Mutational analysis of a minibinder against ribosomal protein uS8

The target was small ribosomal subunit protein uS8.

Target sequence: MITDPIANVVCQINNAIRVKQKEATFYSSKVIKSILQIFEDEGYIEGFVHKTSETGISVATVFFKYKDGVSAIRGIKRVSKPGYRVYCKAKNLPIVMNGMGTAIISTNQNVMGEKESRKLNLGGEVLLHIW

Starting binder sequence: QSERAKKRIFILLLFKDQLKDPASKARVQKLIEAVRNAEDGVPDEEHREMLREAHRLVDEAENQ

Predicted starting complex, target first:
């Protein structure tokens, strides 16, 4: 049972990079697709492919980026959870690893990184941190 | 750079395989040729723009 699909993706990514897999495939959603797009845009992954079947089930395959055997993803952590949601105001947006990482924010407009959220003066739910 | 170019081409081929419209496939094929023909590799930012275009084409196809 997948009660927290984002946590499941975070867990699968962590497991995959620990053993240095080239790719990982997992169930996706509109929110997960948006998160992966930010990962791609920020340079954490080499790319991803997203498919939605005729039945409406979405699957994503992520292609990891490694430099000299070291993953471009140094860490990834689920923040807001179904049992304990974490929100922030625009003025209190988190700074991950002294600016070396990215916080993913679910705003009332869309899912974005904290830099874009700050520029648009939007707060929201803090989904995860990546560094 | 050769291994990275191969990976980038492989990913773009996966996008192309998801498309059915010949014009959309041709647009992705042009991106593949650009990666293939870049002697010193495609800059990361330019490649990410290629990926966003490929994503856009697939998204549009799924909405039809």
């Amino acid at each position: 049972m997948i009660t927290d699909p984002i946590a499941n993706v975070v867990c699968q990514i962590n497991n995959a990079i620990r053993v240095k897999q080239k790719e990982a495939t997992f169930y996706s959603s509109k929110v997960i697709k948006s998160i992966l797009q930010i990962f791609e845009d920020e340079g954490y992954i080499e790319g991803f492919v997203h498919k939605t079947s005729e039945t409406g089930i979405s699957v994503a395959t992520v292609f990891f980026k490694y430099k000299d055997g070291v993953s471009a993803i140094r860490g990834i952590k689920r923040v807001s959870k179904p049992g304990y949601r974490v929100y922030c105001k625009a003025k209190n947006l988190p700074i991950v690893m002294n600016g070396m990482g990215t916080a993913i924010i679910s705003t009332n407009q869309n899912v974005m990184g904290e830099k874009e959220s700050r520029k648009l003066n939007l707060g929201g739910e803090v989904l995860l941190h990546i560094w | 750079q050769s291994e990275r170019a191969k990976k980038r081409i492989f990913i773009l081929l996966l996008f192309k395989d998801q498309l059915k419209d010949p014009a959309s496939k041709a647009r992705v094929q042009k991106l593949i040729e650009a990666v293939r023909n870049a002697e010193d590799g495609v800059p990361d930012e330019e490649h990410r723009e290629m990926l966003r275009e490929a994503h856009r084409l697939v998204d549009e196809a799924e909405n039809q």

All structures and effects on binding came from a computational model and its scoring of the interface, and none was measured.

1. F10S + L14Y + L51K was far inferior to the starting design by the score. In the starting binder, Phe10 and Leu14 of helix 1 lay against Phe63 on a target strand, Leu14 also met target Val49, and Leu51 of helix 3 rested on target Glu40. The variant could not be placed reliably on the target. Exchanging three nonpolar side chains for more polar ones probably disrupted this packing, although their separate effects were unknown. The starting design remained the parent.

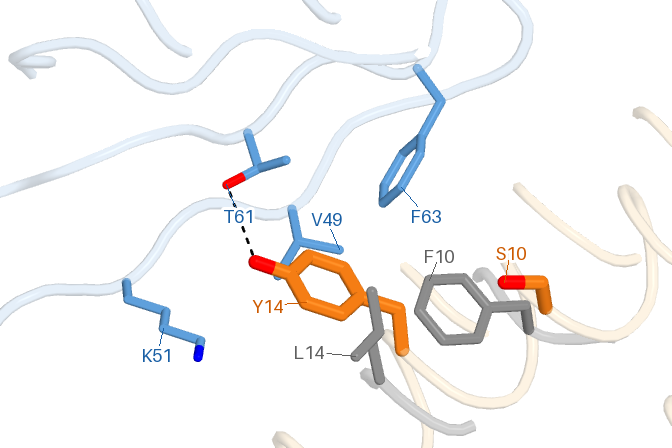
L14Y and F10S beside target Val49, Lys51, Thr61 and Phe63, with old side chains in gray, new ones in orange and target residues in blue. In every panel, a dashed line is a polar contact in that particular model; the text counts only contacts that most of the models share.

2. With Q18I + E62R, predicted affinity fell sharply. Binder Gln18 in helix 1 had only grazed target Val49, His50 and Lys51, while binder Glu62 in helix 3 had grazed target His50, Lys51 and Thr52. The mutations removed a hydrogen-bonding amide and reversed a charge, and no dependable binding mode emerged. Such light contacts did not explain so large a loss.

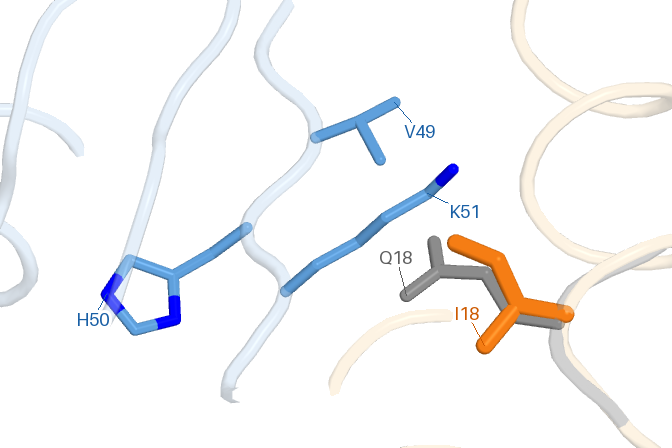
Q18I near target Val49, His50 and Lys51, with the variant overlaid on the parent's pose.

3. R8M + L14G + R48L was expected to reduce affinity greatly. In the parent, Arg8 formed a salt bridge with target Glu46, Leu14 covered target Val49 and Phe63, and Arg48 lay against target Asp41 and hydrogen-bonded to its backbone. The variant's position on the target was uncertain. Methionine and leucine cannot supply arginine's polar interactions, and glycine offers no side chain for packing and tends to destabilize helices, so any of the three could have contributed.

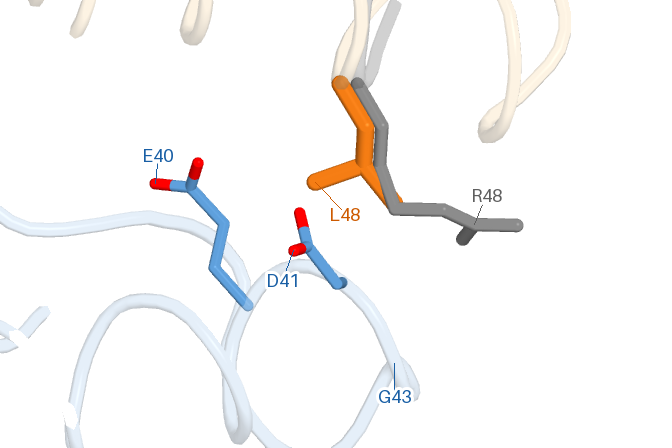
R48L near target Glu40, Asp41 and Gly43, with the variant overlaid on the parent's pose.

4. Predicted affinity fell steeply for L51Q + R52S. These neighbors in binder helix 3 had faced a target helix, with Leu51 against target Glu40 and Arg52 paired with target Asp41. The model found no convincing complex for the variant. Serine is short and uncharged and glutamine is more polar than leucine, so this part of helix 3 plausibly lost both its charge pairing and its nonpolar fit.

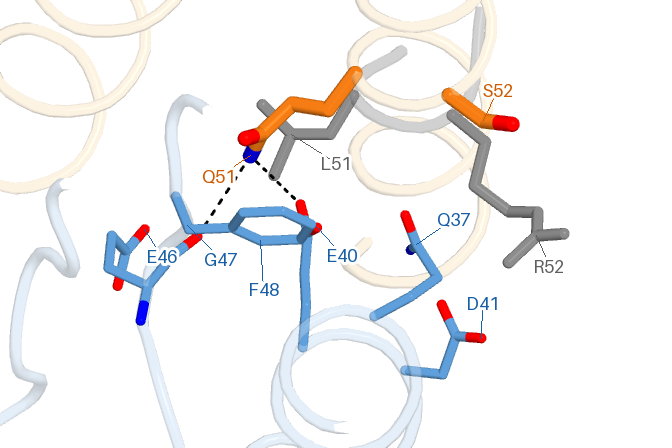
L51Q and R52S with nearby target residues, including Gln37, Glu40, Asp41 and Phe48.

5. F10K + K16M was superior to the parent by the score. Binder Lys10 kept the contact that phenylalanine had made with target Phe63 and added a salt bridge to target Glu23. Lysine can do both because its charged amine sits at the end of a long hydrocarbon chain. Binder position 16 had no persistent target contact before or after, and binder Arg48 lost its hydrogen bond to the backbone of target Asp41. The new salt bridge was the likeliest source of the gain, though it was not tested alone. This variant became the parent.

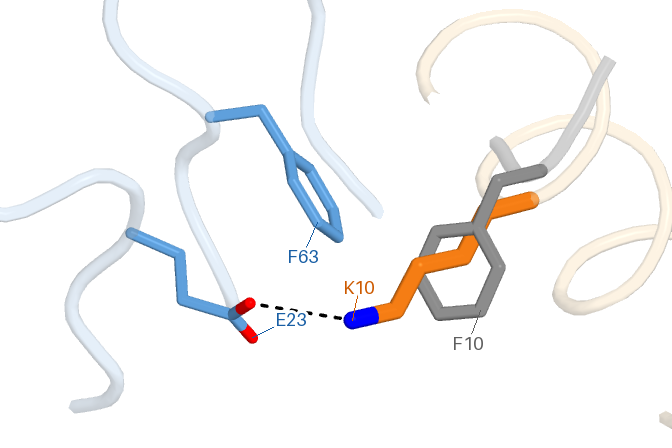
F10K beside target Glu23 and Phe63.

6. Against the new parent, R8A + I11K + L51F was far inferior by the score. Binder Arg8 had paired with target Glu46, binder Ile11 had nestled against target Glu46 and Phe63, and binder Leu51 had met target Glu40. No reliable arrangement of the two chains was obtained. Possible causes included the loss of the arginine's charge, the cost of burying a lysine in place of isoleucine, and crowding by the new aromatic ring.

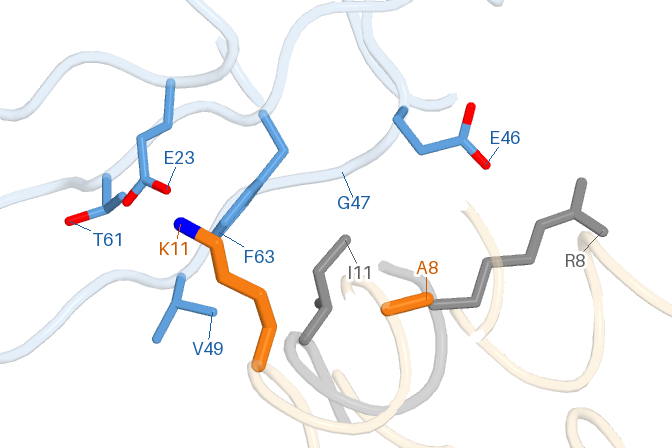
I11K and R8A overlaid on the parent's pose, near target residues including Glu23, Glu46, Val49 and Phe63.

7. K20T + E39P left predicted affinity essentially unchanged. Both positions lay in binder loops, and neither made lasting contact with the target before or after mutation. Loops away from an interface often tolerate changes of charge, and sometimes proline, which may account for the neutral result. The mutations were not carried forward.

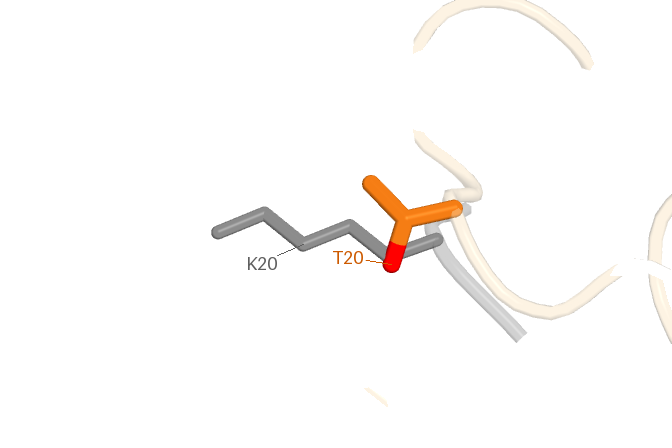
K20T in the binder, with no target residue close enough to be drawn.

8. L14F + E62S was expected to reduce affinity. Binder Phe14 contacted target Val49 and Phe63, just as leucine had, while binder Ser62 lost the glutamate's glancing contact with target Thr52. The larger, rigid ring may have fitted this nonpolar patch less well, since touching the same partners does not guarantee the same complementarity of shape. The contacts alone did not identify which mutation was responsible.

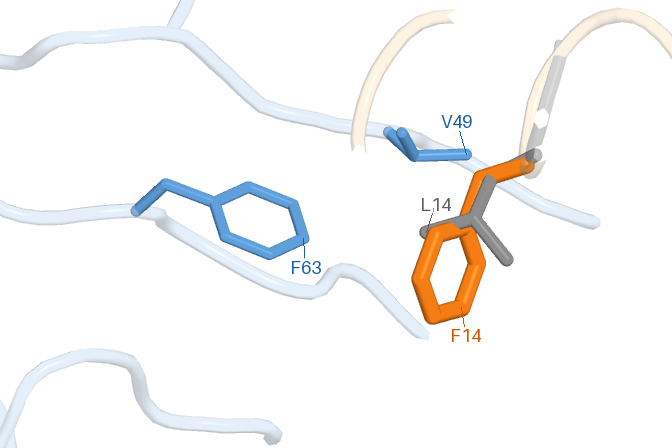
L14F beside target Val49 and Phe63.

9. A large fall in predicted affinity followed K10S + E62D. Binder Ser10 retained neither the salt bridge to target Glu23 nor the packing against target Phe63. Binder Asp62 gave up only a marginal contact with target Thr52, and elsewhere binder Arg4 no longer packed against target Glu46. The change at position 10 was the more plausible cause, because serine is too short to do either of the lysine's jobs.

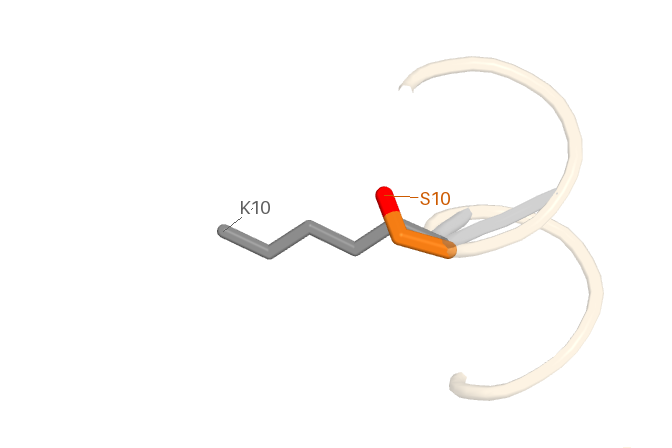
K10S with the parent overlaid on the variant's pose and no target residue close enough to be drawn.

10. D59Y + E62N was much inferior to the parent by the score. Near the end of binder helix 3, Asp59 had formed a salt bridge with target Lys33, whereas Glu62 had only brushed target Thr52. The variant did not settle into a well-defined complex. A bulky, neutral tyrosine could not replace the charge pair, which suggested that Asp59 helped to hold this end of the helix on the target.

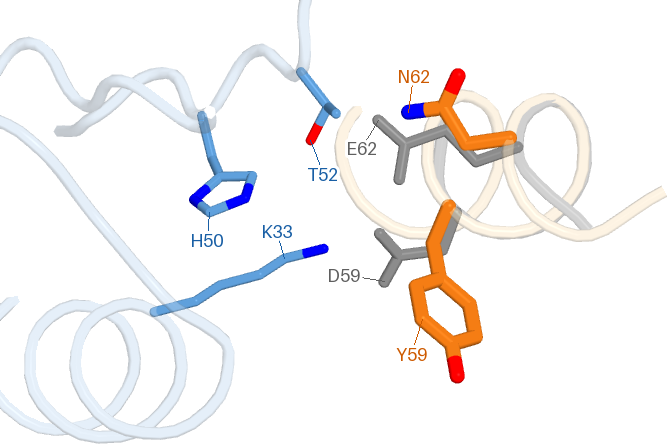
D59Y and E62N overlaid on the parent's pose, near target Lys33, His50 and Thr52.

11. For K10F + L14S + F15W, predicted affinity fell far below that of the parent. The modelled complex was too uncertain to assign new contacts. Restoring binder Phe10 removed the charge that had paired with target Glu23. Serine replaced binder Leu14, which had covered target Val49 and Phe63, and tryptophan added bulk where binder Phe15 had met that same valine. Together, these changes probably spoiled the fit of helix 1 to the target's strands.

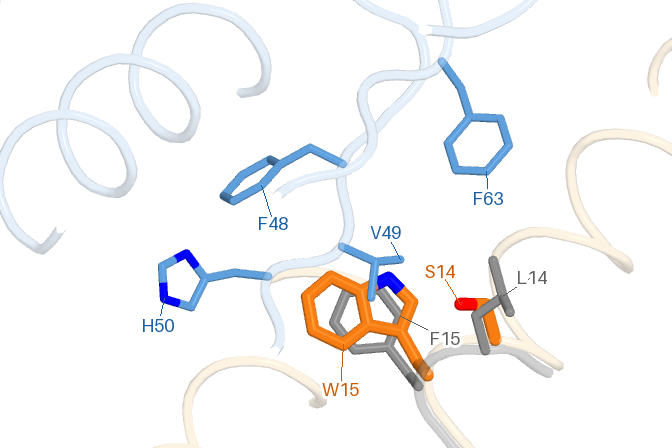
F15W and L14S overlaid on the parent's pose, near target Phe48, Val49, His50 and Phe63.

12. I11G + E62L was expected to reduce affinity severely. Binder Ile11 had been seated against target Glu46 and Phe63, while binder Glu62 was peripheral, and the variant had no trustworthy placement. Glycine would be likely to leave a cavity in the interface and loosen helix 1, although a contribution from the leucine could not be excluded.

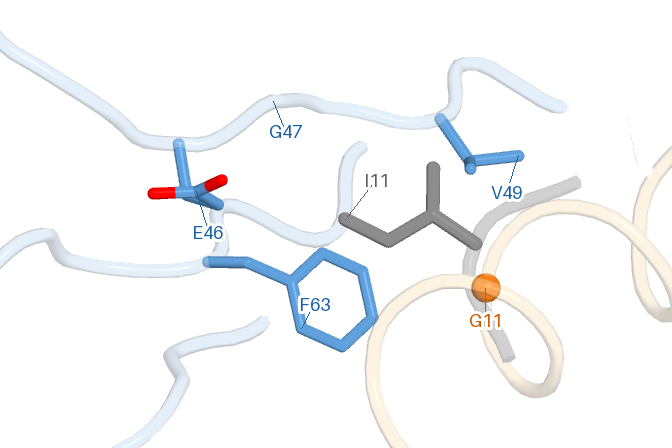
I11G overlaid on the parent's pose, near target Glu46, Gly47, Val49 and Phe63.

13. K7E + D44N was about equal to the parent by the score. Binder Lys7 had lain against target Glu46 and Phe63 and hydrogen-bonded to the backbone of target Phe64, whereas the glutamate only skimmed the first two. Binder Asn44 lost the aspartate's faint contact with target Lys65. Binder Arg4 lost its packing against target Glu46 but was also no longer near the like charge of target Lys65. Either these changes offset one another or the contacts of binder Lys7 counted for little. The parent was retained.

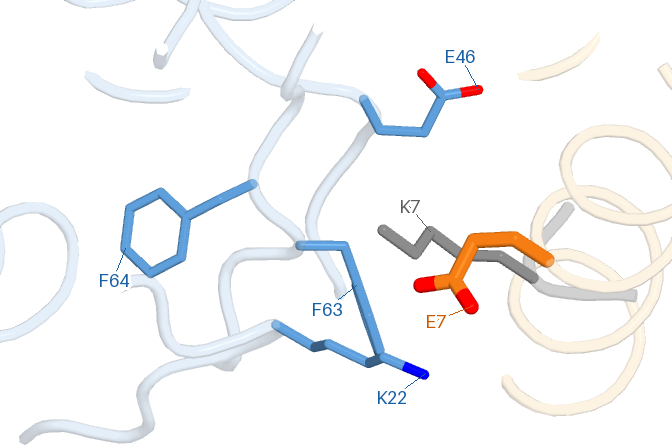
K7E beside target Lys22, Glu46, Phe63 and Phe64.

14. Predicted affinity fell markedly with I11L + D59S. Binder Leu11 still touched target Glu46 and Phe63, but binder Ser59 made no stable contact, and the salt bridge to target Lys33 was gone. As in variant 10, a large loss accompanied removal of the aspartate, which supported a role for that bridge. Leucine branches differently from isoleucine, however, so a poorer fit at position 11 also remained possible.

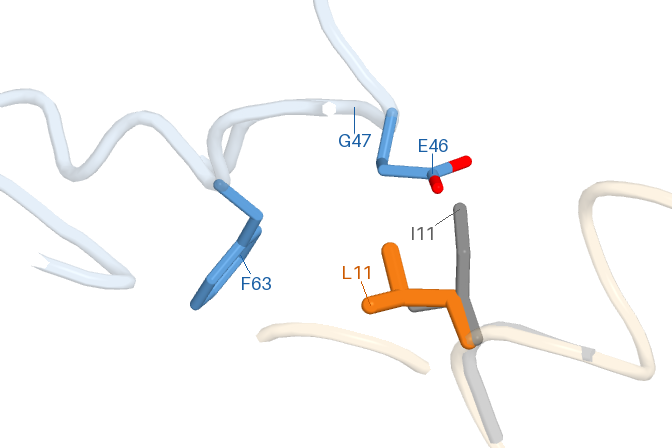
I11L near target Glu46, Gly47 and Phe63, with the parent overlaid on the variant's pose.

15. K7F + R48K + R52N proved far inferior by the score. Binder Phe7 spread over target Glu46, Gly47 and Phe63 but lacked the hydrogen bond to target Phe64, and binder Arg4 lost its packing against target Glu46. In binder helix 3, neither Lys48 nor Asn52 held a steady contact, whereas both arginines had engaged target Asp41. Since position 7 had tolerated a charge reversal in variant 13, release of this aspartate seemed the better explanation. Keeping a positive charge at position 48 did not preserve the contact.

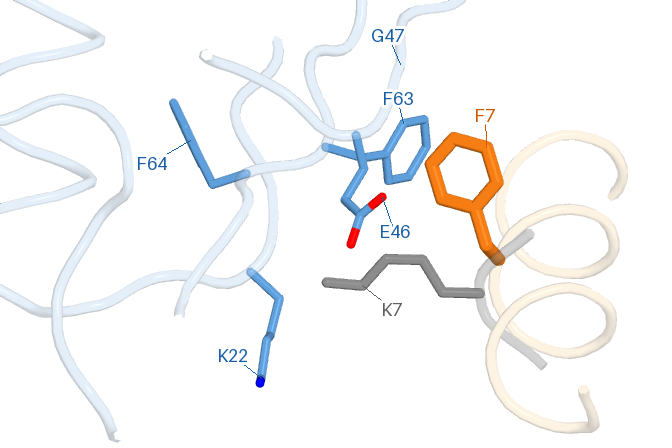
K7F beside target Lys22, Glu46, Gly47, Phe63 and Phe64.

16. A large reduction in affinity was expected from L14M + R48P. In the parent, Leu14 rested on target Val49 and Phe63, and Arg48 on target Asp41. The variant yielded no clear binding mode. Methionine preserves nonpolar character, but proline lacks the backbone amide hydrogen needed within a helix. Distortion of helix 3 was therefore a reasonable inference, and the effect of methionine remained unresolved.

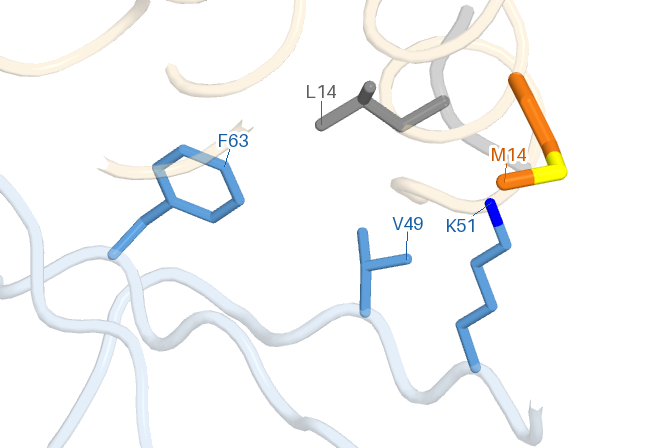
L14M beside target Val49, Lys51 and Phe63.

17. With A5S + F15L + E62A, predicted affinity rose. Binder Leu15 maintained the contact with target Val49, while binder Ser5 and Ala62 had no lasting partners on the target. Two contacts appeared at unmutated binder positions: Ile11 now reached target Gly47, and Gln18 hydrogen-bonded to the backbone of target His50. The smaller side chain at position 15 may have let helix 1 settle closer to the target strand, but no mutation was tested separately. All three were carried into the new parent.

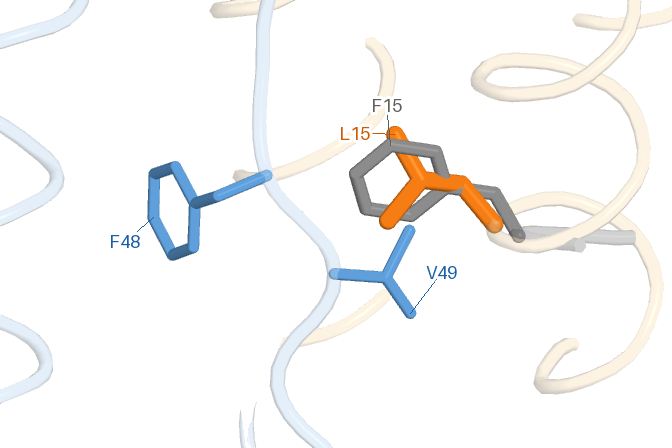
F15L beside target Phe48 and Val49.

18. R4K + K7R + R8E was greatly inferior to this parent by the score. Binder Arg4 and Arg8 had both formed salt bridges with target Glu46, and binder Lys7 had lain against the same residue. The variant could not be positioned with any certainty. Two mutations conserved charge, but R8E put a negative charge where it would face the target glutamate, so repulsion was the most evident candidate for the loss.

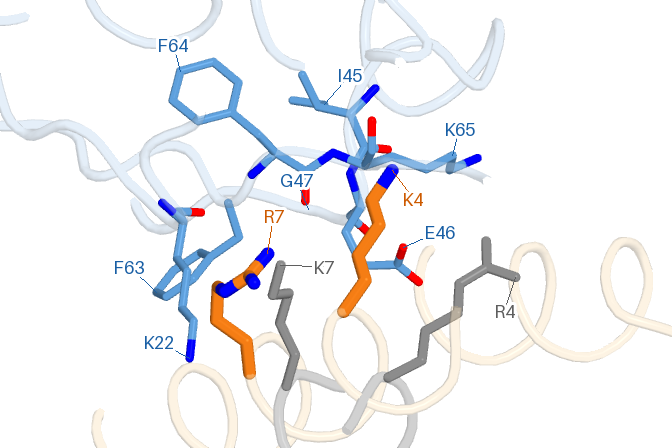
K7R and R4K overlaid on the parent's pose, near target residues including Lys22, Glu46, Phe63 and Lys65.

19. K7T + H47F was expected to enhance affinity. Binder Thr7 kept a contact with target Phe63 but gave up the lysine's packing against target Glu46 and its hydrogen bond to the backbone of target Phe64. In binder helix 3, Phe47 only grazed target Glu46, as histidine had. These contacts did not explain the gain, although they agreed with variant 13 in suggesting that the hydrogen bond was dispensable. Both mutations were kept.

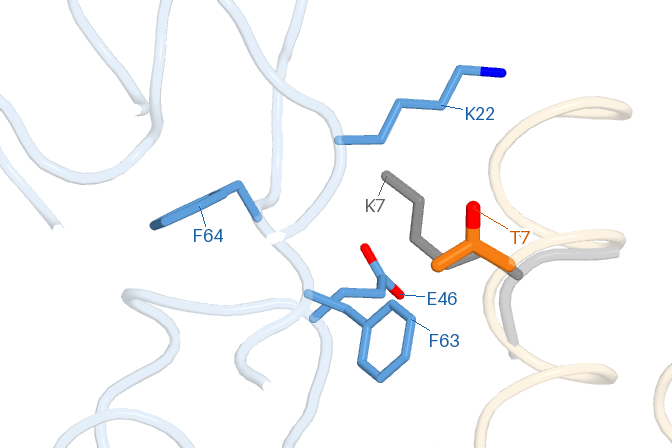
K7T beside target Lys22, Glu46, Phe63 and Phe64.

Variant 19 was the best design overall. It carried A5S + K7T + F10K + F15L + K16M + H47F + E62A, was far superior to the starting design by the score, and had a confidently modelled interface.

Final binder sequence: QSERSKTRIKILLLLMDQLKDPASKARVQKLIEAVRNAEDGVPDEEFREMLREAHRLVDEAANQ

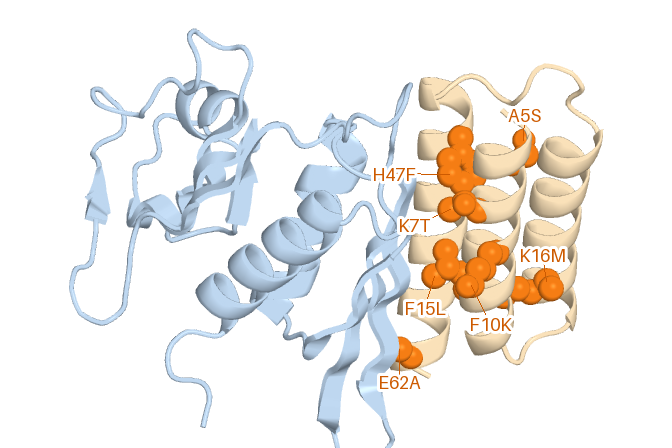
The final complex, with the target in pale blue, the binder in pale orange and side chains that differ from the starting design as orange spheres.

The predictions favored a binder that covered the target's nonpolar strand surface, around Val49 and Phe63, with side chains of moderate size. In binder helix 1 these were Ile11, Leu14 and Leu15, with Thr7 alongside. Polar interactions surrounded this patch. Binder Lys10 reached target Glu23 while lying against target Phe63, binder Arg4 and Arg8 paired with target Glu46, and binder Gln18 hydrogen-bonded to the backbone of target His50.

In binder helix 3, the favored arrangement placed Arg48 and Arg52 at target Asp41, Leu51 at target Glu40, and the acidic Asp59 at target Lys33. The final model also showed binder His55 engaging target Glu40 and Phe48, and salt bridges from binder Glu3 and Asp44 to target Lys22 and Lys65, respectively, although the value of these contacts was not established.

The predictions disfavored variants with glycine or proline in the contacting helices, polar or bulkier residues at binder positions 11 and 14, serine at position 10, or loss of the charges facing target Lys33, Asp41 and Glu46. Because every variant combined mutations, these preferences were inferred from recurring patterns. Overall, they pointed to a compact aliphatic center bordered by charges complementary to the target's.